# Fitting a nanobody to an acidic helix and its neighboring loop

How can a binder grip a surface where carboxylates sit beside greasy side chains and exposed backbone? Charged groups need partners to replace the water they lose, while nonpolar groups need a close fit. Such a site occurs on this target, a HAD-like superfamily protein from an unclassified Caudoviricetes virus.

Target sequence: MIIKFEDLTTVQKTQQVSVYYHKVYCGKFKKGVVPTKEMVEDLIIDNGFYGGEVRAYFDYYVELGVI

Starting nanobody: DVQLVESGGGLVQAGGSLRVSCAASGRTSDNLRMGWFRQAPGKEREFVAAINLRYDITYYADSVKGRFTISRDSAKNTVYLQMNSLKPEDTAVYYCAAKDYRRPGPYSSPNAYTYWGQGTQVTVSS

The predicted pose of the binder on its target:
């Protein structure tokens, strides 16, 4: 399931969170890790996206590890 | 400054396994991104695998997914590449590399990495 990062709930955050930015896979946190905005941004930047744009328009989608 | 030393290379038969290691020393931290690259004679350096030491997140080239595993030993500042189901086309010099998480460029680009080891030869015979 792909949802905006800001819409995560406690139940969803107990799953394995995958990060997608502009439909590009950016990484997957270990099960039980509740990612912060900074942690998500770090993965997006690690995948070659420009950091200034990322911070200015923080509207990210994460994939829950259930499916 | 970060110094990287690879070890564990050698000769192995096709279908076999080998583990290479990268020992990091100097100004190391969990903010490093560490990667394995390889270069066969007459070819460009190719991305193999990377690990984000801060979050223990791993990445793999499609050609090695399911066969290679990157891991770390936080107690020894050592990163490993476990290579299973080896093929003759995996023959190359394997390089360990490191970059700070704030350095521009993706984990799969050699140009994004600041620190490099001297390499270890892996040879897979048929």
């Amino acid at each position: 399931m792909i949802i905006k990062f800001e819409d995560l709930t406690t139940v969803q955050k107990t799953q394995q969170v995958s990060v997608y930015y502009h439909k590009v896979y950016c990484g997957k946190f270990k099960k039980g890790v509740v990612p912060t905005k900074e942690m998500v941004e770090d993965l997006i930047i690690d995948n070659g996206f420009y950091g200034g744009e990322v911070r200015a328009y923080f509207d990210y989608y994460v994939e829950l590890g259930v499916i | 400054d970060v110094q990287l030393v690879e070890s564990g290379g050698g000769l192995v038969q096709a279908g076999g396994s080998l583990r290479v290691s990268c020992a990091a020393s100097g100004r190391t931290s969990d903010n490093l991104r560490m990667g394995w690259f390889r270069q066969a004679p007459g070819k460009e350096r190719e991305f193999v695998a990377a690990i984000n030491l801060r979050y223990d997140i791993t990445y793999y080239a499609d050609s090695v997914k399911g066969r290679f595993t990157i891991s770390r030993d936080s107690a020894k500042n050592t990163v490993y590449l476990q290579m299973n189901s080896l093929k003759p086309e995996d023959t190359a010099v394997y390089y360990c590399a490191a970059k700070d998480y704030r350095r521009p460029g993706p984990y799969s680009s050699p140009n994004a990495y600041t620190y490099w080891g001297q390499g270890t030869q892996v040879t897979v015979s048929s």

All structures and binding changes here come from computation, not measurement. Numbering runs sequentially along each chain, not by an antibody scheme.

The target presents E38, M39, D42, L43 and D46 on a helix, beside a strand and loop spanning C26 to K30. Each variant is made from, and compared with, the best design so far, called the parent. Replacements are always in the binder, and target residues are marked as such.

## R33Y, N52W, I57M and P106H

Problem: R33 (CDR1) forms a salt bridge and N52 (CDR2) a hydrogen bond with target D46. I57 (CDR2) lies against target G27, K28, F29 and L43, and P106 (CDR3) against target N47 and G48. Are these replacements likely to make the binder stickier?

Solution: No, likely less sticky, and the model finds no reliable pose. Losing the charge that faces target D46 may contribute, but the four changes cannot be separated.

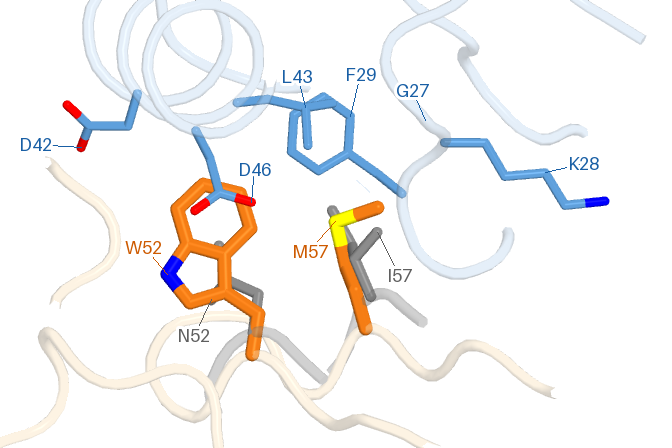
I57M and N52W near target F29, L43 and D46, with old side chains gray, new ones orange and target residues blue. Dashes in these pictures mark polar contacts in a single prediction; only those that persist from model to model count as bonds in the text.

## L32P and P106T

Problem: L32 (CDR1) makes no lasting contact, while P106 rests on target N47 and G48. How does predicted binding shift, if at all?

Solution: It shifts upward, and this variant becomes the parent. P32 stays clear and T106 only grazes target N47. R33 gains a hydrogen bond to the target D46 backbone and Y59 reaches target Y25, though Y107 loses its contacts. The benefit may be indirect, through loop shape.

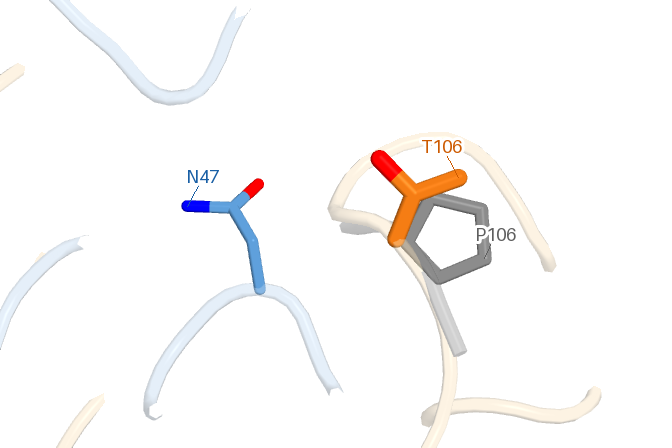
P106T beside target N47, with the old binder overlaid on the new pose.

## R33H, Y55L and T106Y

Problem: R33 holds target D46, and T106 skims target N47. Y55 (CDR2) covers target F29 and M39 and hydrogen-bonds to target D42. Evaluate these replacements against the parent.

Solution: The variant probably underperforms by a wide margin, and its placement is uncertain. Histidine is short and mostly neutral, and leucine lacks a hydroxyl, so both target aspartates may lose partners.

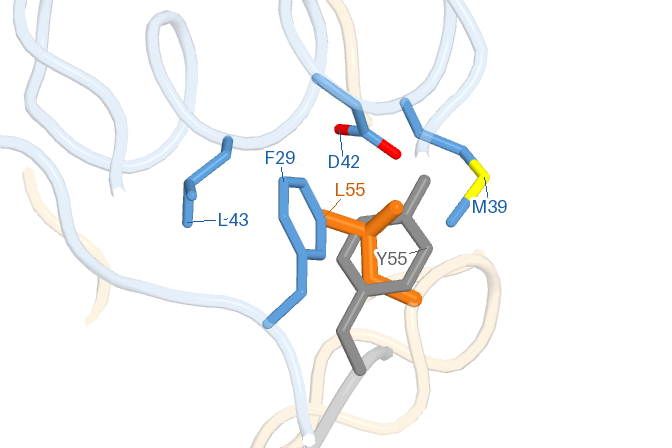
Y55L among target F29, M39, D42 and L43.

## T28I, P32L, K99R and T106P

Problem: T28 and P32 (CDR1) have no steady partners, K99 (CDR3) pairs with target D46, and T106 brushes target N47. Is this variant likely to be stickier?

Solution: No, likely less sticky, with no dependable pose. It undoes both earlier accepted replacements, which may matter, but the contacts offer no explanation.

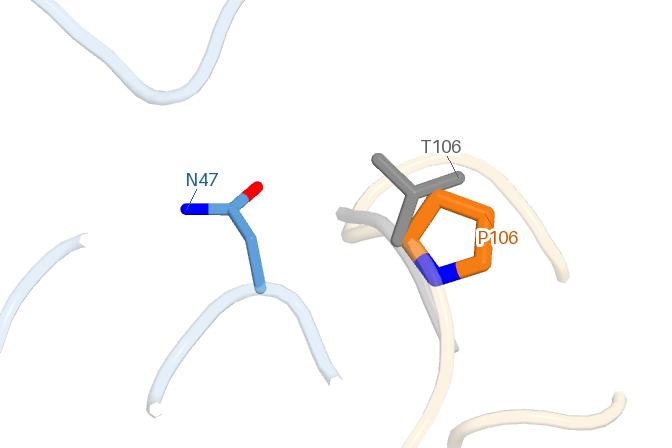
T106P near target N47, overlaid on the parent's pose.

## N52G

Problem: N52 hydrogen-bonds to target D46. Can you tell how binding shifts when its side chain is removed?

Solution: Predicted binding hardly shifts, so the parent stays. G52 touches nothing consistently. R33 and R54 lose salt bridges, but R33 gains a hydrogen bond to target N47, while P32 meets target D46 and R54 leans on target D42. The N52 bond seems dispensable, perhaps because its neighbors adjust.

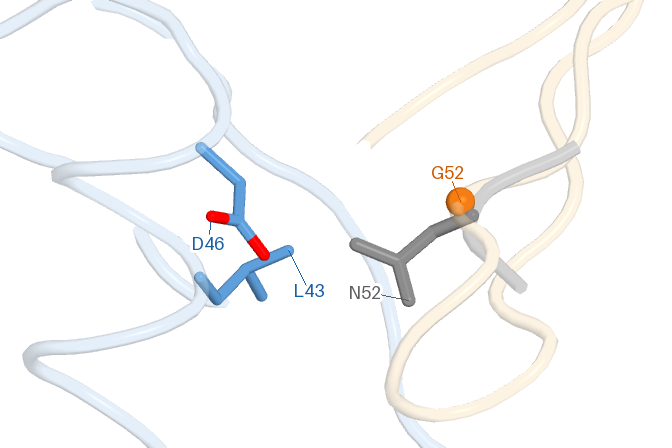
N52G beside target L43 and D46.

## R33K and I57Q

Problem: R33 engages both the side chain and backbone of target D46, and I57 sits against target G27 to F29 and L43. How does this variant compare with the parent?

Solution: It probably falls far short, and no trustworthy pose emerges. Lysine keeps the charge but lacks arginine's spread of hydrogen-bond donors, while glutamine brings an amide to a greasy patch. Either could be responsible.

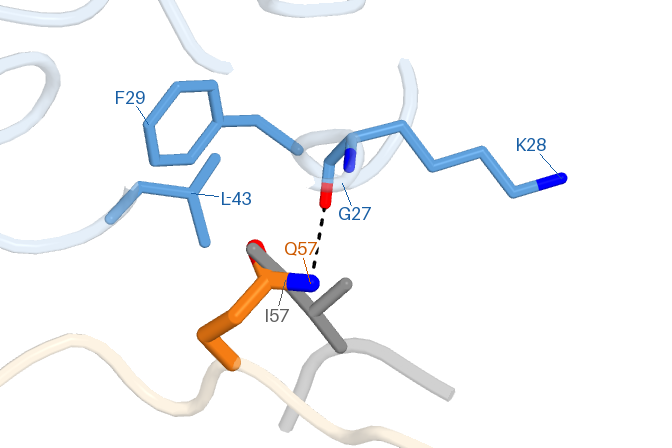
I57Q facing target G27, K28, F29 and L43.

## D56V, Y59W, P104L and G105S

Problem: Y59 (CDR2) lies along target Y25 to G27 and hydrogen-bonds to the target C26 backbone. D56 grazes target K30, P104 target G48, and G105 target D46 to G48. Is stickier binding likely?

Solution: No, likely much less sticky, and the model cannot settle on a pose. Tryptophan may fit the strand poorly, or replacing proline and glycine may reshape CDR3.

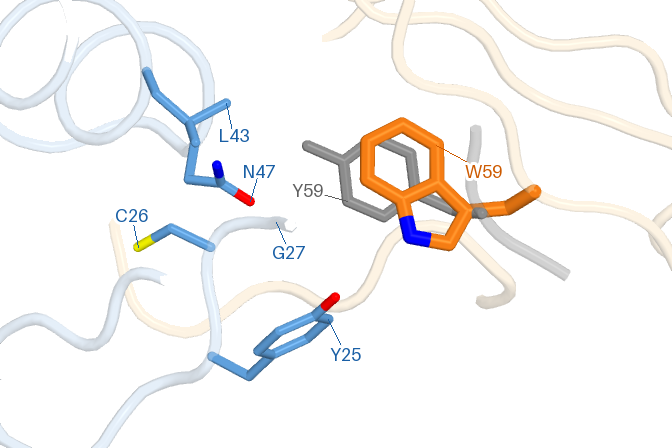
Y59W near target Y25, C26, G27, L43 and N47.

## D56E

Problem: D56 only just reaches target K30. How does predicted binding shift with a longer acid?

Solution: It stays about level, and D56 is retained. E56 does form a salt bridge with target K30, but a pair of flexible, well-hydrated side chains may yield little net benefit.

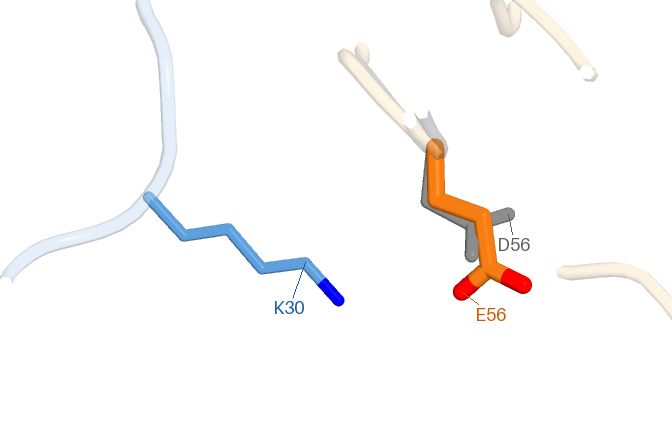
D56E opposite target K30.

## N52F and T106I

Problem: N52 donates a hydrogen bond to target D46, and T106 lightly touches target N47. Evaluate these two nonpolar replacements.

Solution: The variant probably matches the parent and is not kept. F52 settles against target L43 and D46, while I106 skims target V24, Y25 and N47. The new packing may merely offset the lost hydrogen bonds, including that from R33 to the target D46 backbone.

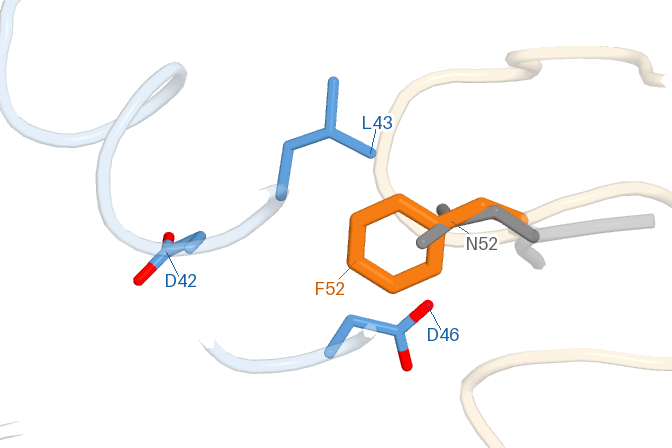
N52F near target D42, L43 and D46.

## I57V

Problem: I57 contacts target G27, K28, F29 and L43. Is removing one methyl group likely to make the binder stickier?

Solution: Yes, likely stickier, and V57 is carried forward. It touches the same four residues, so the contacts do not explain the gain. A smaller branched side chain may simply fit more comfortably.

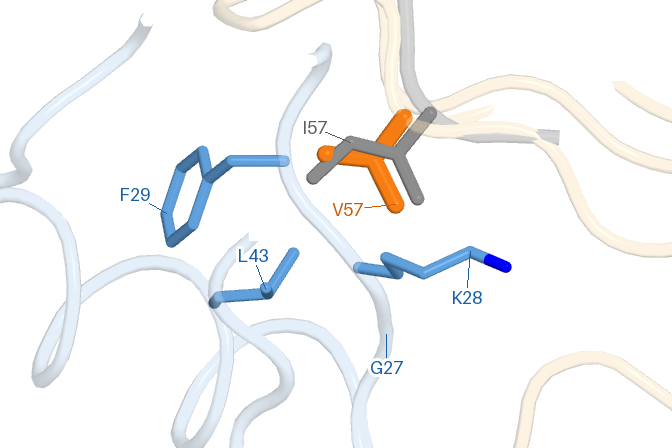
I57V against target G27, K28, F29 and L43.

## P32L, D56E, K99R and Y101R

Problem: P32 brushes target D46, K99 rests against it, and D56 meets target K30. Y101 (CDR3) has no regular partner. Which way, if any, does predicted binding move?

Solution: It moves upward, giving a new parent with a shifted pose. R101 forms salt bridges with target E38 and D42, R99 hydrogen-bonds to the target D46 backbone, E56 pairs with target K30, and L32 stays clear. R33 and R102 also gain salt bridges to the helix, while R54 loses one. Better charge matching plausibly helps, though no single replacement can claim the credit.

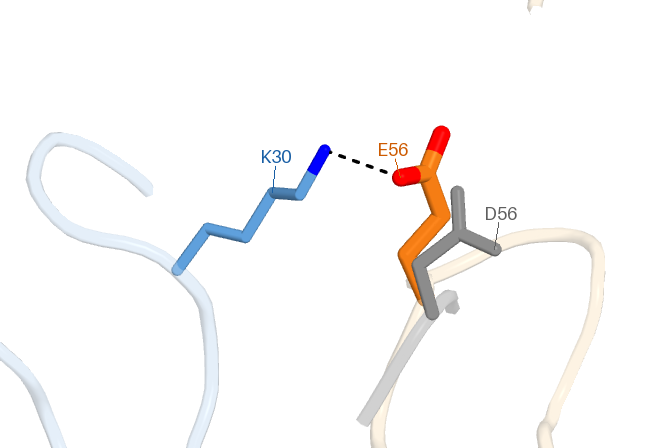
D56E beside target K30.

## N52V, E56D, R101Y and T106P

Problem: N52 bonds to target D46, E56 pairs with target K30, R101 bridges target E38 and D42, and T106 contacts target N47. Evaluate this set against the parent.

Solution: It probably outperforms the parent, and all four are kept. V52 grazes target L43 and D46, D56 still meets target K30, and Y101 only skims target D42. P106 lies on target N47 and G48, and R99 gains a salt bridge to target D46. These gains may outweigh the lost bridges, but the contacts leave the cause unclear.

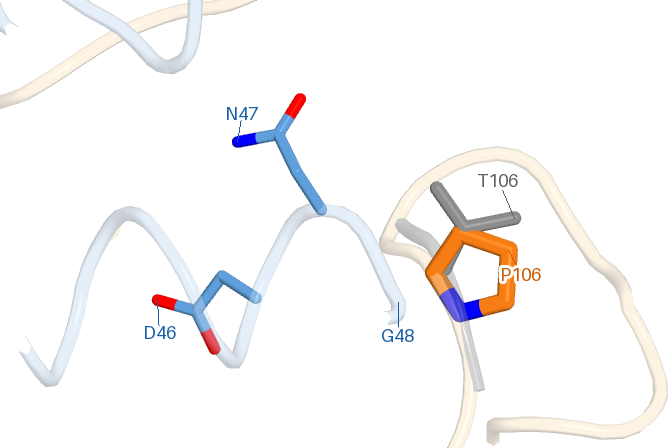
T106P near target D46, N47 and G48.

## Y55D, Y101D and G105S

Problem: Y55 spans target F29, M39 and D42. Y101 brushes target D42, and G105 passes close to target I45, D46 and G48. Is this variant likely to stick better?

Solution: No, likely far worse, without a credible pose. Two new carboxylates would face an acidic helix, so repulsion is a reasonable suspect, along with the loss of the Y55 ring.

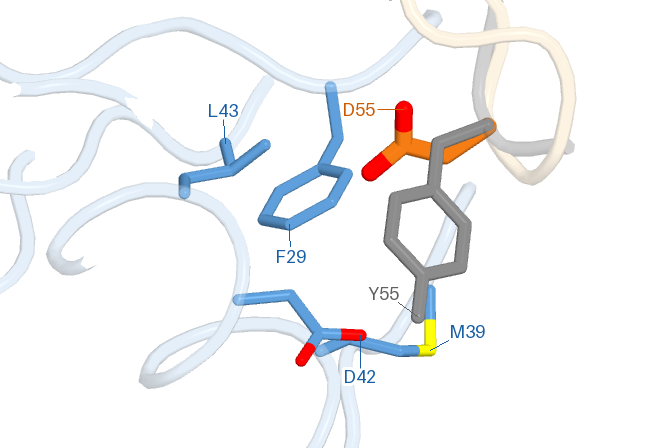
Y55D near target F29, M39, D42 and L43, overlaid on the parent's pose.

## R33Y, Y55D and P106Y

Problem: R33 now bridges target D42 and D46, Y55 covers target F29 and M39 and bonds to target D42, and P106 meets target N47 and G48. How does predicted binding shift?

Solution: It shifts sharply downward, and the pose is unresolved. Removing a positive charge and adding a negative one near target D42 probably spoils the charge match, though Y106 may also interfere.

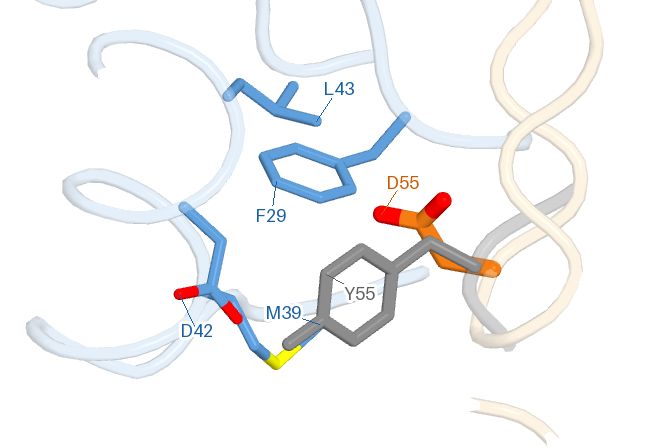
Y55D, placed on the parent's pose, beside target F29, M39, D42 and L43.

## Y101R, R102N and P106T

Problem: Y101 makes slight contact with target D42, R102 has no stable partner, and P106 lies against target N47 and G48. How does this variant measure up?

Solution: It probably outperforms the parent and takes its place. R101 regains salt bridges to target E38 and D42, N102 hydrogen-bonds to target D42 and rests on target I45, and T106 contacts target N47. Moving the arginine along by one position seems to let both residues engage the helix, although T106 may share the credit.

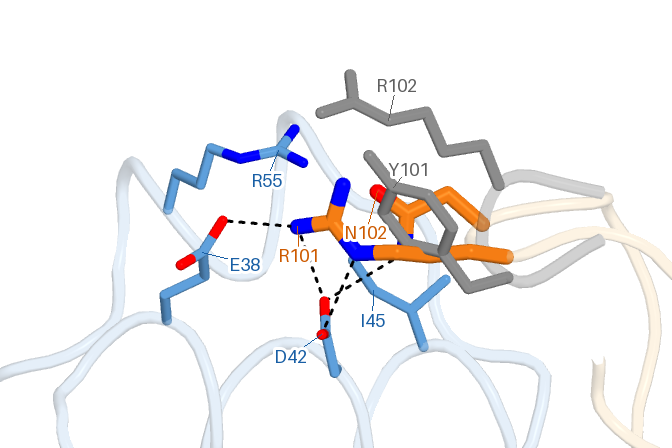
R102N and Y101R near target E38, D42, I45 and R55.

## V57N, Y59V and G105S

Problem: V57 nestles against target F29 and L43. Y59 lies along target C26 and G27, hydrogen-bonding to the target C26 backbone and to target N47. G105 grazes target I45, D46 and G48. Are these replacements likely to add stickiness?

Solution: No, the variant is likely much less sticky, and cannot be placed reliably. Asparagine suits a nonpolar patch poorly and valine cannot make tyrosine's hydrogen bonds, so the grip on the strand side may weaken.

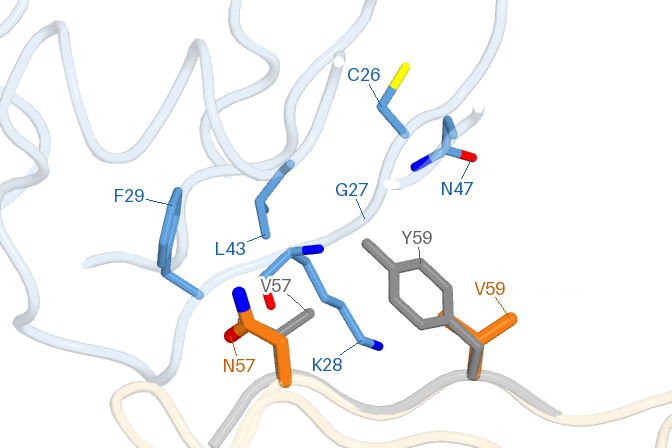
V57N and Y59V near target C26 to F29, L43 and N47, overlaid on the parent's pose.

## D56E, V57T, R101P and G105A

Problem: D56 pairs with target K30, V57 touches target F29 and L43, R101 bridges target E38 and D42, and G105 skims target I45, D46 and G48. What happens to predicted binding?

Solution: It drops steeply, so the parent stays. E56 keeps its salt bridge, and T57 and A105 gain hydrogen bonds to the backbone of target K28 and G48, respectively. However, P101 loses touch with the target, T57 leaves target F29, and T106 leaves target N47. Lost salt bridges alone may not explain this, since an earlier variant improves without R101; proline may also distort CDR3.

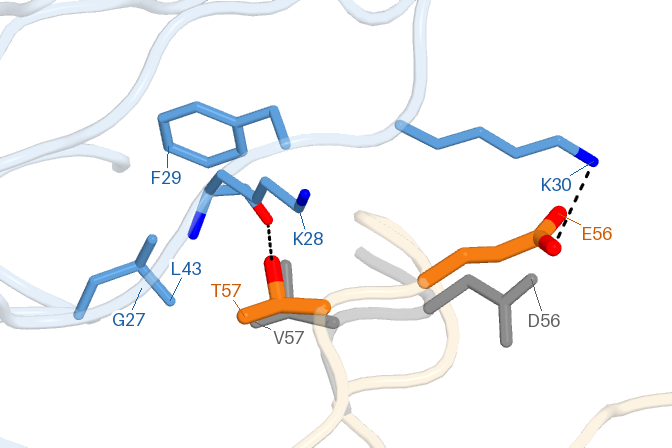
V57T and D56E near target G27 to K30 and L43.

## What this target wants

The best design overall carries N52V, I57V, K99R, Y101R, R102N and P106T. It is predicted to bind far better than the starting nanobody, with a confidently modelled interface.

Final sequence: DVQLVESGGGLVQAGGSLRVSCAASGRTSDNLRMGWFRQAPGKEREFVAAIVLRYDVTYYADSVKGRFTISRDSAKNTVYLQMNSLKPEDTAVYYCAARDRNRPGTYSSPNAYTYWGQGTQVTVSS

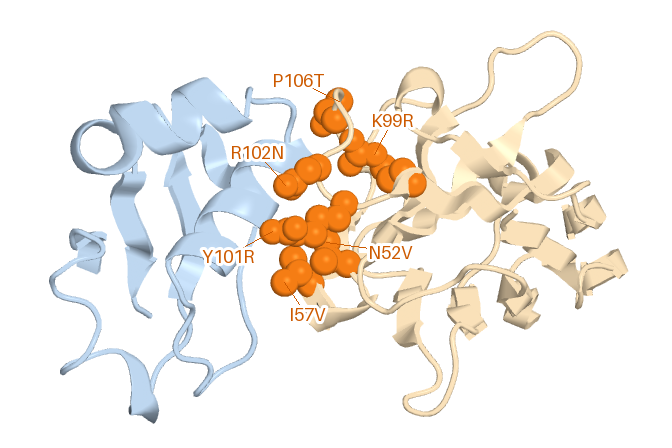
The final complex, with the target pale blue, the binder pale orange and side chains that differ from the start as orange spheres.

The predictions favor arginines facing the acidic helix: R33 at target D42 and D46, R99 at target D46, and R101 at target E38 and D42. N102 adds a neutral hydrogen-bond donor, and Y107 pairs backbone to backbone with target D46.

In CDR2, they favor tyrosines that combine packing with hydrogen bonding: Y55 across target F29, M39 and D42, and Y59 along the target strand. Position 57 suits a small nonpolar side chain against target F29 and L43, and valine there is the only replacement that improves the prediction when tested alone. Either acid serves at 56, opposite target K30. Position 52 needs no hydrogen bond, and 106 accommodates threonine or proline.

The predictions argue against new acids facing the helix, polar residues at 57, and replacing R33, Y55, Y59 or G105. Each of these warnings rests on variants with several replacements, so the individual costs remain uncertain.